Client: The target is aldose epimerase from Lactobacillus, possibly one domain of it: MQTIESSVLRVAVSEKGAKVVNFVAQNSQIDYFKDVATQKALEVIFRGAEQKENLADILPWTVVDKGDSRVSLALIDDNSSYKKFPFHFEAILTYALEGSGIDIKFYLKNNSHKDMPFSLKFVIPVFSGWKVNTNANEIVLNKDKTNLTIASPNFTLTAENNQISVAYDAATLASDSDEDLRLSLALS

My starting design is a 65-residue minibinder: SRRRRRRIRRIAREAMEEFIEEHGEEALAEVLRENGDRLIRIAAILASRENPRERFREALDELFS

In silico complex, binder last:
């Protein structure tokens, strides 16, 4: 468990799945990923093929950078993952607190001699009582006087009953190439 | 480059020496047997980051537990 803080937020990241387990406003101590006794998490879904297995859940994440307000975790292939997804890759997921929110950066390198198909999705929990407003490049969740804005230049954002899906589907990363994908989640 | 490879080796060596002092050589051997290729790649990632020895030591501890 890795805790990062700013003057505005306290965020906890579990190395297991690189999940954001707590998303706490400092001034109120409200955890926006908790409702009553129910705790949810921002989850990462990384599939290297058009199959069900989530590489983010079955491979270990290693902390490769840690500051007061930032943590980076690395995910790399192993012999087991290579049997079902025959690619060599390096992913670095960075959670960085900026202003009133968190910036999420996913760096992916294809270390293989062939083009790598992949999909990447972040799932953000939404509890009952939040109003959902969808715009071209952002989704705004509103409850009372609080807004929670999800935005990305790279991902497709979809509002669902209990979650926001932030998806980069059906992608291909060329041999020996890399990609840098970003989203943000901010309070206002 | 030769300078980068020397830095990677130094980071790994120093962290492994600290690990041996706490857990013994047999513990390190088991971690390396199961995770050797992963650890080489992690050390390469850490070589350009802050506190690479501390981060590599933490990686050893995580894989041991």
């Amino acid at each position: 468990m890795q805790t990062i803080e700013s003057s505005v937020l306290r965020v906890a990241v579990s190395e297991k799945g690189a999940k954001v387990v707590n998303f706490v406003a400092q001034n109120s101590q409200i955890d926006y990923f908790k409702d009553v006794a129910t705790q949810k998490a921002l989850e990462v879904i990384f599939r290297g093929a058009e199959q069900k297995e989530n590489l983010a859940d079955i491979l270990p994440w290693t902390v490769v950078d840690k500051g007061d307000s930032r943590v980076s975790l690395a995910l790399i292939d192993d012999n087991s993952s290579y049997k079902k997804f025959p690619f060599h890759f390096e992913a670095i997921l960075t959670y960085a607190l900026e202003g009133s929110g968190i910036d999420i950066k996913f760096y992916l390198k294809n270390n293989s001699h062939k083009d790598m198909p992949f999909s990447l999705k972040f799932v953000i929990p939404v509890f009952s009582g939040w109003k959902v407003n969808t715009n071209a490049n952002e989704i705004v969740l509103n409850k009372d006087k609080t807004n929670l804005t999800i935005a990305s230049p790279n991902f497709t954002l979809t509002a669902e009953n209990n979650q926001i899906s932030v998806a980069y589907d059906a992608a291909t990363l060329a041999s020996d190439s890399d990609e840098d994908l970003r989203l943000s989640l901010a309070l206002s | 480059s030769r300078r980068r490879r020397r830095r990677i080796r130094r980071i790994a060596r120093e962290a492994m020496e600290e690990f041996i002092e706490e857990h013994g050589e047999e513990a390190l051997a088991e971690v390396l047997r199961e995770n050797g290729d992963r650890l080489i790649r992690i050390a390469a990632i850490l070589a350009s980051r802050e506190n690479p020895r501390e981060r590599f030591r933490e990686a050893l501890d995580e894989l041991f537990s």

Where does it sit?

Consultant: On a mostly β-strand surface of the target that includes Thr62, Val64, Ile76 and Glu90, with Pro60 and Asp77 in loops. The binder uses its second helix, the following loop and its third helix. Every structure and outcome here is computed, with no affinity measured.

Client: What does p.Leu46Tyr do? The binder's Leu46, in helix 2, rests on target Val64.

Consultant: Predicted binding is sharply reduced, and no reliable pose emerges. The larger, more polar ring may not fit where leucine does.

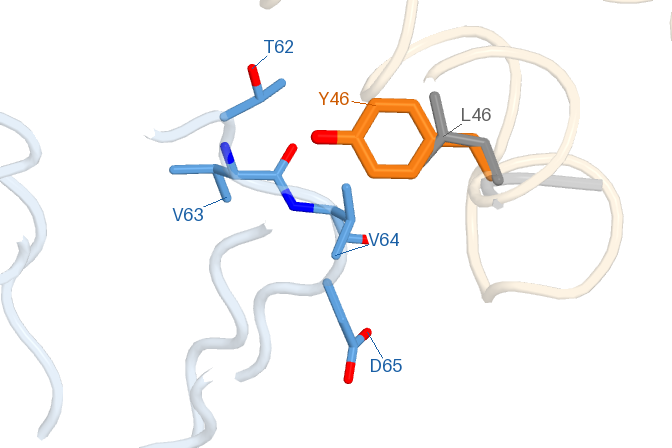
p.Leu46Tyr overlaid on the earlier pose near target Val64, with the old side chain gray, the new one orange and target residues blue. Dashes in these pictures mark polar contacts in a single prediction; some don't hold up in repeat predictions, and the text doesn't count them.

Client: And p.Arg38Ile + p.Arg49Trp? Arg38 in helix 2 touches target Pro60 and Ile76 and forms a salt bridge with Asp78. Arg49, in the loop, lies against target Val64.

Consultant: Predicted affinity is far lower. The variant has no convincing placement, and either edit could be responsible.

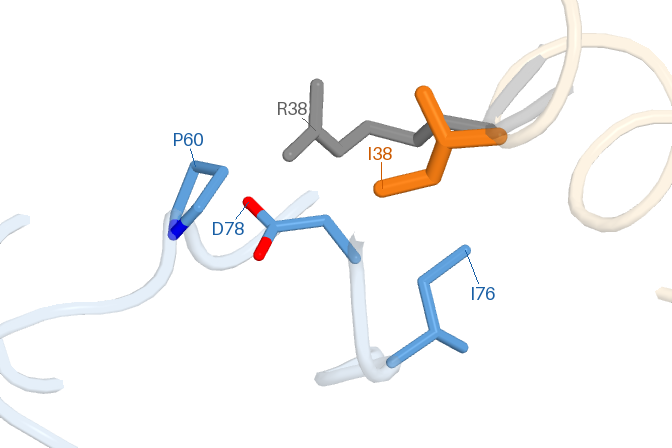
p.Arg38Ile overlaid on the earlier pose, with target Pro60, Ile76 and Asp78.

Client: What about p.Arg55Trp, in helix 3? That arginine also leans on target Val64.

Consultant: Predicted binding is greatly reduced. With no trustworthy pose to inspect, I can only suspect that the rigid indole is too bulky here.

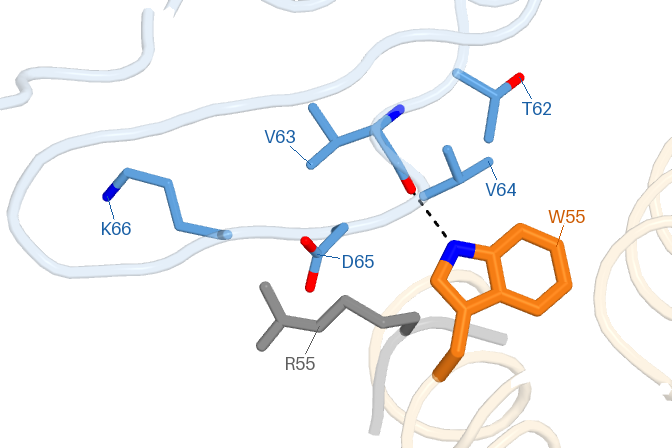
p.Arg55Trp beside target residues Thr62 through Lys66.

Client: Take p.Arg49Phe, replacing the loop arginine on target Val64.

Consultant: Predicted binding is improved, making this the best design so far. Phe49 covers target Val64, Asp65 and Ile92, so a nonpolar ring probably suits this hydrophobic patch better than a charge. Elsewhere, binder Arg38 trades its Asp78 salt bridge for a hydrogen bond to target Thr62, and both it and binder Ile42 leave Ile76.

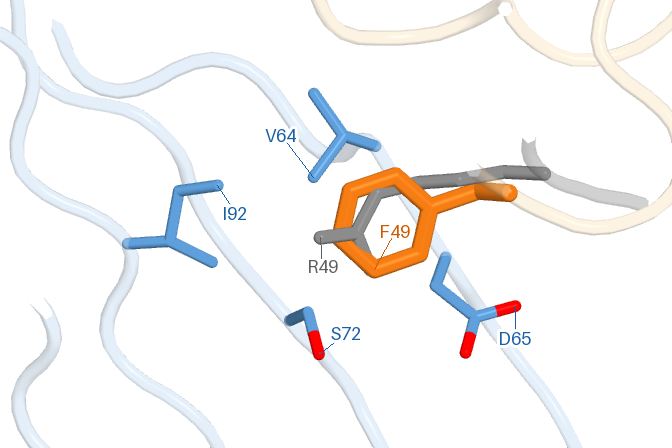
p.Arg49Phe with target Val64, Asp65, Ser72 and Ile92.

Client: With Phe49 kept, how does p.Arg38Tyr fare? Arg38 now touches target Pro60 and hydrogen-bonds to Thr62.

Consultant: Predicted binding is essentially unchanged, so Arg38 stays. Tyrosine keeps both interactions and, along with binder Ile42, reaches target Ile76. A positive charge seems dispensable here when the replacement can pack and hydrogen-bond.

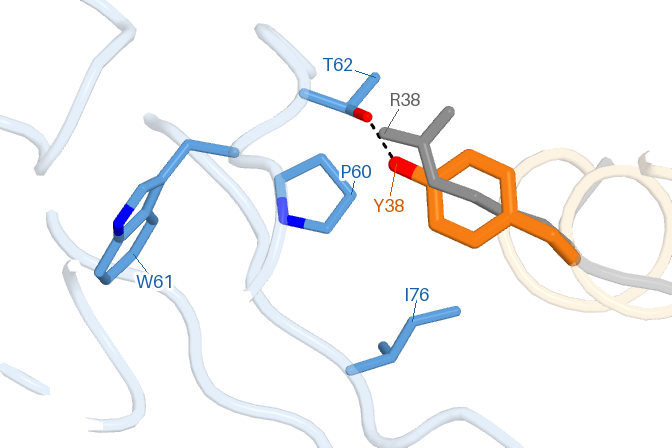
p.Arg38Tyr with target Pro60, Trp61, Thr62 and Ile76.

Client: Consider p.Arg41Asn + p.Phe49Tyr. Arg41 in helix 2 lies on target Ile76, hydrogen-bonds to the backbones of Asp77 and Phe89, and forms a salt bridge with Asp77. Phe49 covers target Val64, Asp65 and Ile92.

Consultant: The pair gives much lower predicted affinity and no dependable pose. This variant alone cannot separate the two edits.

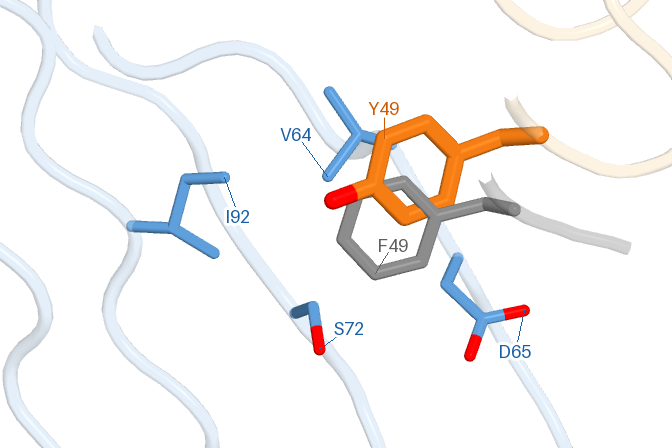
p.Phe49Tyr with target Val64, Asp65, Ser72 and Ile92.

Client: Then p.Arg41Asn by itself, at that same contact with target Ile76, Asp77 and Phe89?

Consultant: It is enough to reduce predicted binding severely, again leaving the placement uncertain. Short, neutral asparagine cannot form the salt bridge and probably cannot reach both backbone partners.

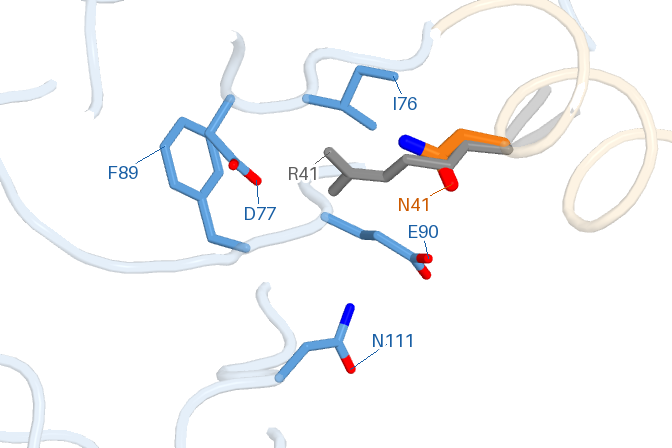
p.Arg41Asn overlaid on the earlier pose, with target Ile76, Asp77, Phe89 and Glu90.

Client: How about p.Ile45Val + p.Phe49Tyr? Ile45 in helix 2 meets target Val64 and Glu90, and Phe49 meets Val64, Asp65 and Ile92.

Consultant: Predicted affinity is much lower. Val45 keeps both partners, but Tyr49 loses target Ile92, while binder Arg38 and Ile42 regain Ile76. The hydroxyl may suit the nonpolar patch poorly, or valine may fill too little space.

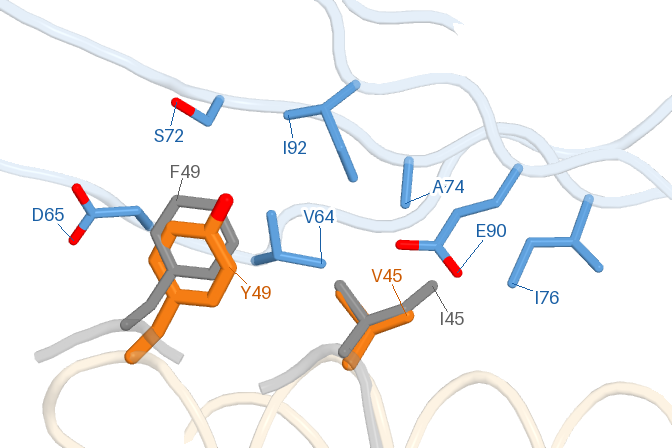
p.Ile45Val + p.Phe49Tyr with target Val64, Asp65, Glu90 and Ile92.

Client: What happens with p.Glu50His? This loop glutamate only grazes target Asp65.

Consultant: Predicted binding is about the same, and the edit is not kept. His50 hydrogen-bonds to Asp65, and binder Arg38 and Ile42 touch target Ile76. The new bond may simply replace bonds to water.

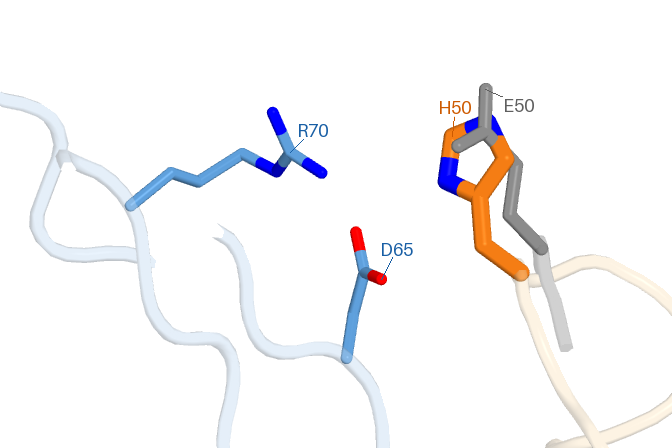
p.Glu50His with target Asp65 and Arg70.

Client: And p.Ile45Leu + p.Arg55Tyr? Both original residues contact target Val64, and Ile45 also touches Glu90.

Consultant: Together they leave predicted binding heavily reduced. Tyr55 spreads across target Val63 through Lys66 and hydrogen-bonds to the Lys66 backbone, but Leu45 retains only Glu90. Lost packing on Val64 or a bulky ring at 55 could outweigh the added contacts.

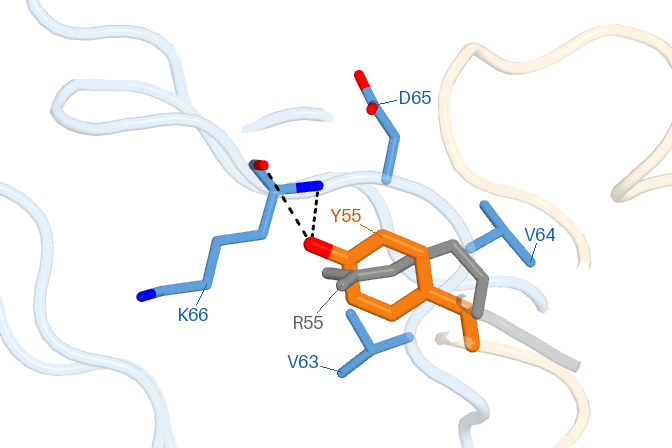
p.Arg55Tyr with target Val63, Val64, Asp65 and Lys66.

Client: What of p.Glu50Pro + p.Ala59Leu? Glu50 hardly reaches target Asp65, and Ala59 in helix 3 just brushes target Thr62.

Consultant: Predicted affinity is far higher, and both edits join Phe49 in the best design so far. Pro50 sits against Asp65 and Leu59 against Thr62, while binder Arg38 and Ile42 return to target Ile76. Proline may stiffen the loop, and leucine may fill a gap, but their shares are unknown. Removing the charge near Asp65 is unlikely to explain it all, since histidine does that too.

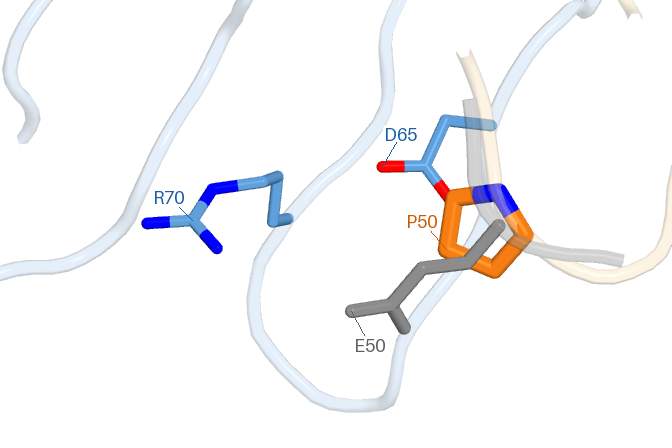
p.Glu50Pro with target Asp65 and Arg70.

Client: On that design, what does p.Arg38Glu + p.Phe49His do? Arg38 contacts target Pro60, Thr62 and Ile76, and Phe49 still covers Val64, Asp65 and Ile92.

Consultant: Predicted binding is strongly reduced, with no settled pose. Glutamate might be repelled near target Asp77 and Asp78, and histidine may be too polar for its patch. Neither effect is isolated.

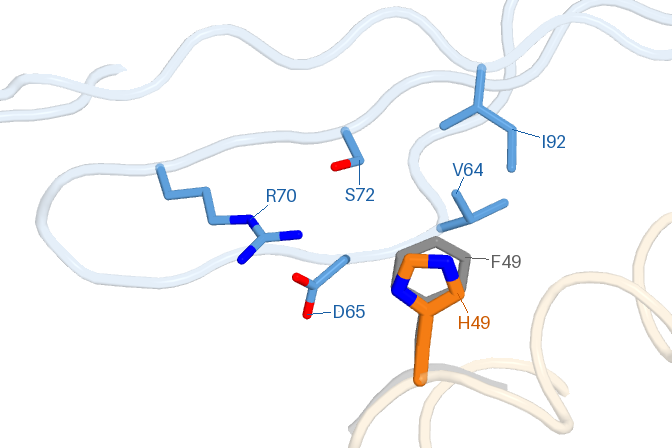
p.Phe49His with target Val64, Asp65 and Ile92.

Client: How does p.Leu46Ala + p.Pro52Gly compare? Leu46 rests on target Val64, whereas Pro52 in helix 3 has no lasting target contact.

Consultant: It has far lower predicted affinity. Neither new residue holds a contact, although binder Ile45 picks up target Ala74 and Ile92, and Phe49 picks up Ser72. Alanine probably leaves a gap over Val64, and glycine may loosen the helix.

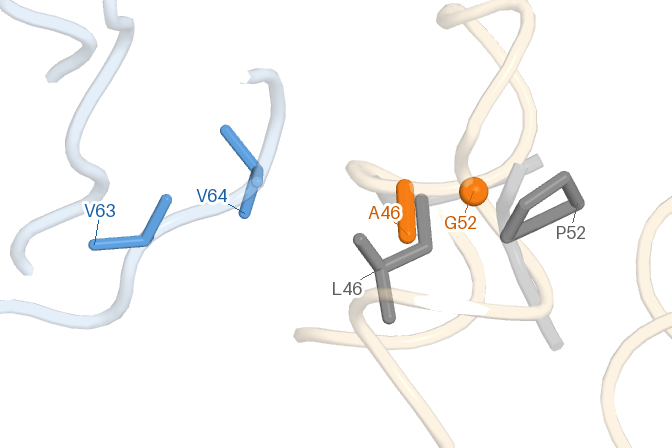
p.Leu46Ala + p.Pro52Gly with target Val63 and Val64.

Client: And p.Leu46Glu + p.Pro52Gly, replacing the same leucine on target Val64 and the same noncontacting proline?

Consultant: Here too predicted binding is greatly reduced, and the pose is unresolved. Burying a carboxylate against valine would be costly, but both variants share Gly52, so position 46 cannot take all the blame.

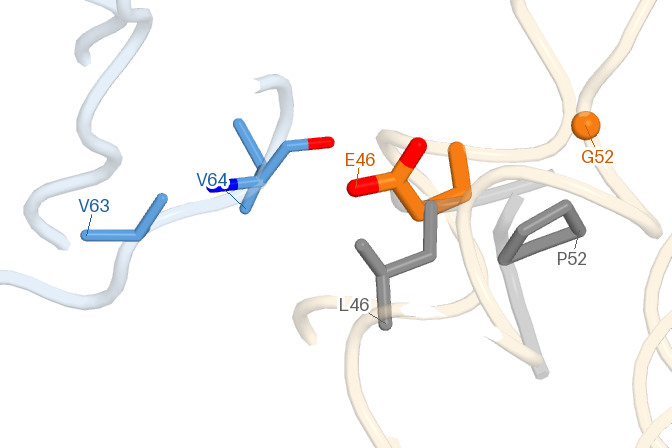
p.Leu46Glu + p.Pro52Gly with target Val63 and Val64.

Client: What about p.Arg55Gln, where the arginine lies against target Val64?

Consultant: Predicted binding is practically unchanged, so Arg55 remains. Gln55 keeps that contact, and binder Ile45 adds target Ala74. Given the tryptophan and tyrosine variants, a slender, flexible side chain seems to matter more than charge.

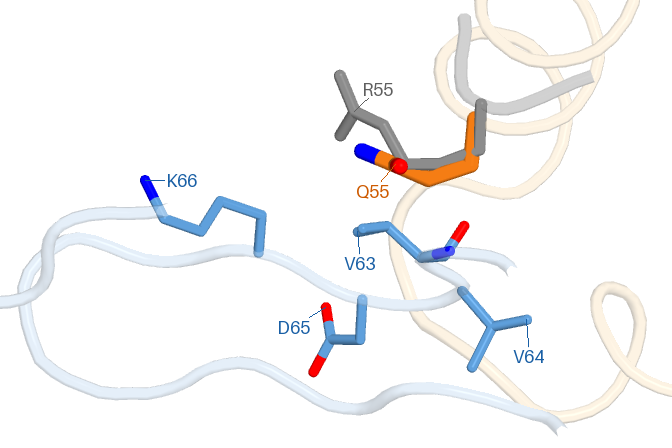
p.Arg55Gln with target Val63, Val64, Asp65 and Lys66.

Client: Which design is best overall?

Consultant: The one carrying p.Arg49Phe + p.Glu50Pro + p.Ala59Leu, with a confidently modelled interface and far higher predicted affinity than the start: SRRRRRRIRRIAREAMEEFIEEHGEEALAEVLRENGDRLIRIAAILASFPNPRERFRELLDELFS

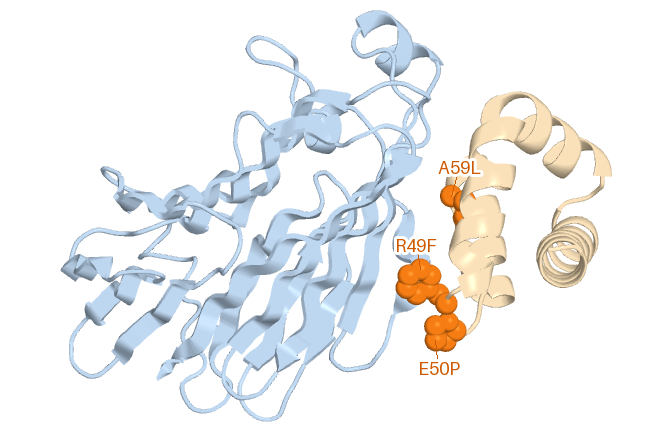
The final complex, with the target pale blue, the binder pale orange and side chains that differ from the start as orange spheres.

Client: So what does this target want from a binder?

Consultant: The predictions favor close nonpolar packing around target Val64, supplied by binder Ile45, Leu46 and Phe49, whose ring extends to target Ile92. Binder Ile42 covers target Thr62 and Ile76, and Arg41 provides a long, positive anchor to target Asp77 and the nearby backbone. Pro50 and Leu59 are favored as a pair, against target Asp65 and Thr62. Position 38 accepts arginine or tyrosine, which both pack and hydrogen-bond, and position 55 accepts arginine or glutamine.

They argue against asparagine at 41, tyrosine at 46 and tryptophan at 55. Evidence from combined edits alone also discourages isoleucine or glutamate at 38, valine or leucine at 45, alanine or glutamate at 46, other aromatics at 49, glycine at 52 and tyrosine at 55. Extra contacts do not by themselves ensure higher predicted affinity.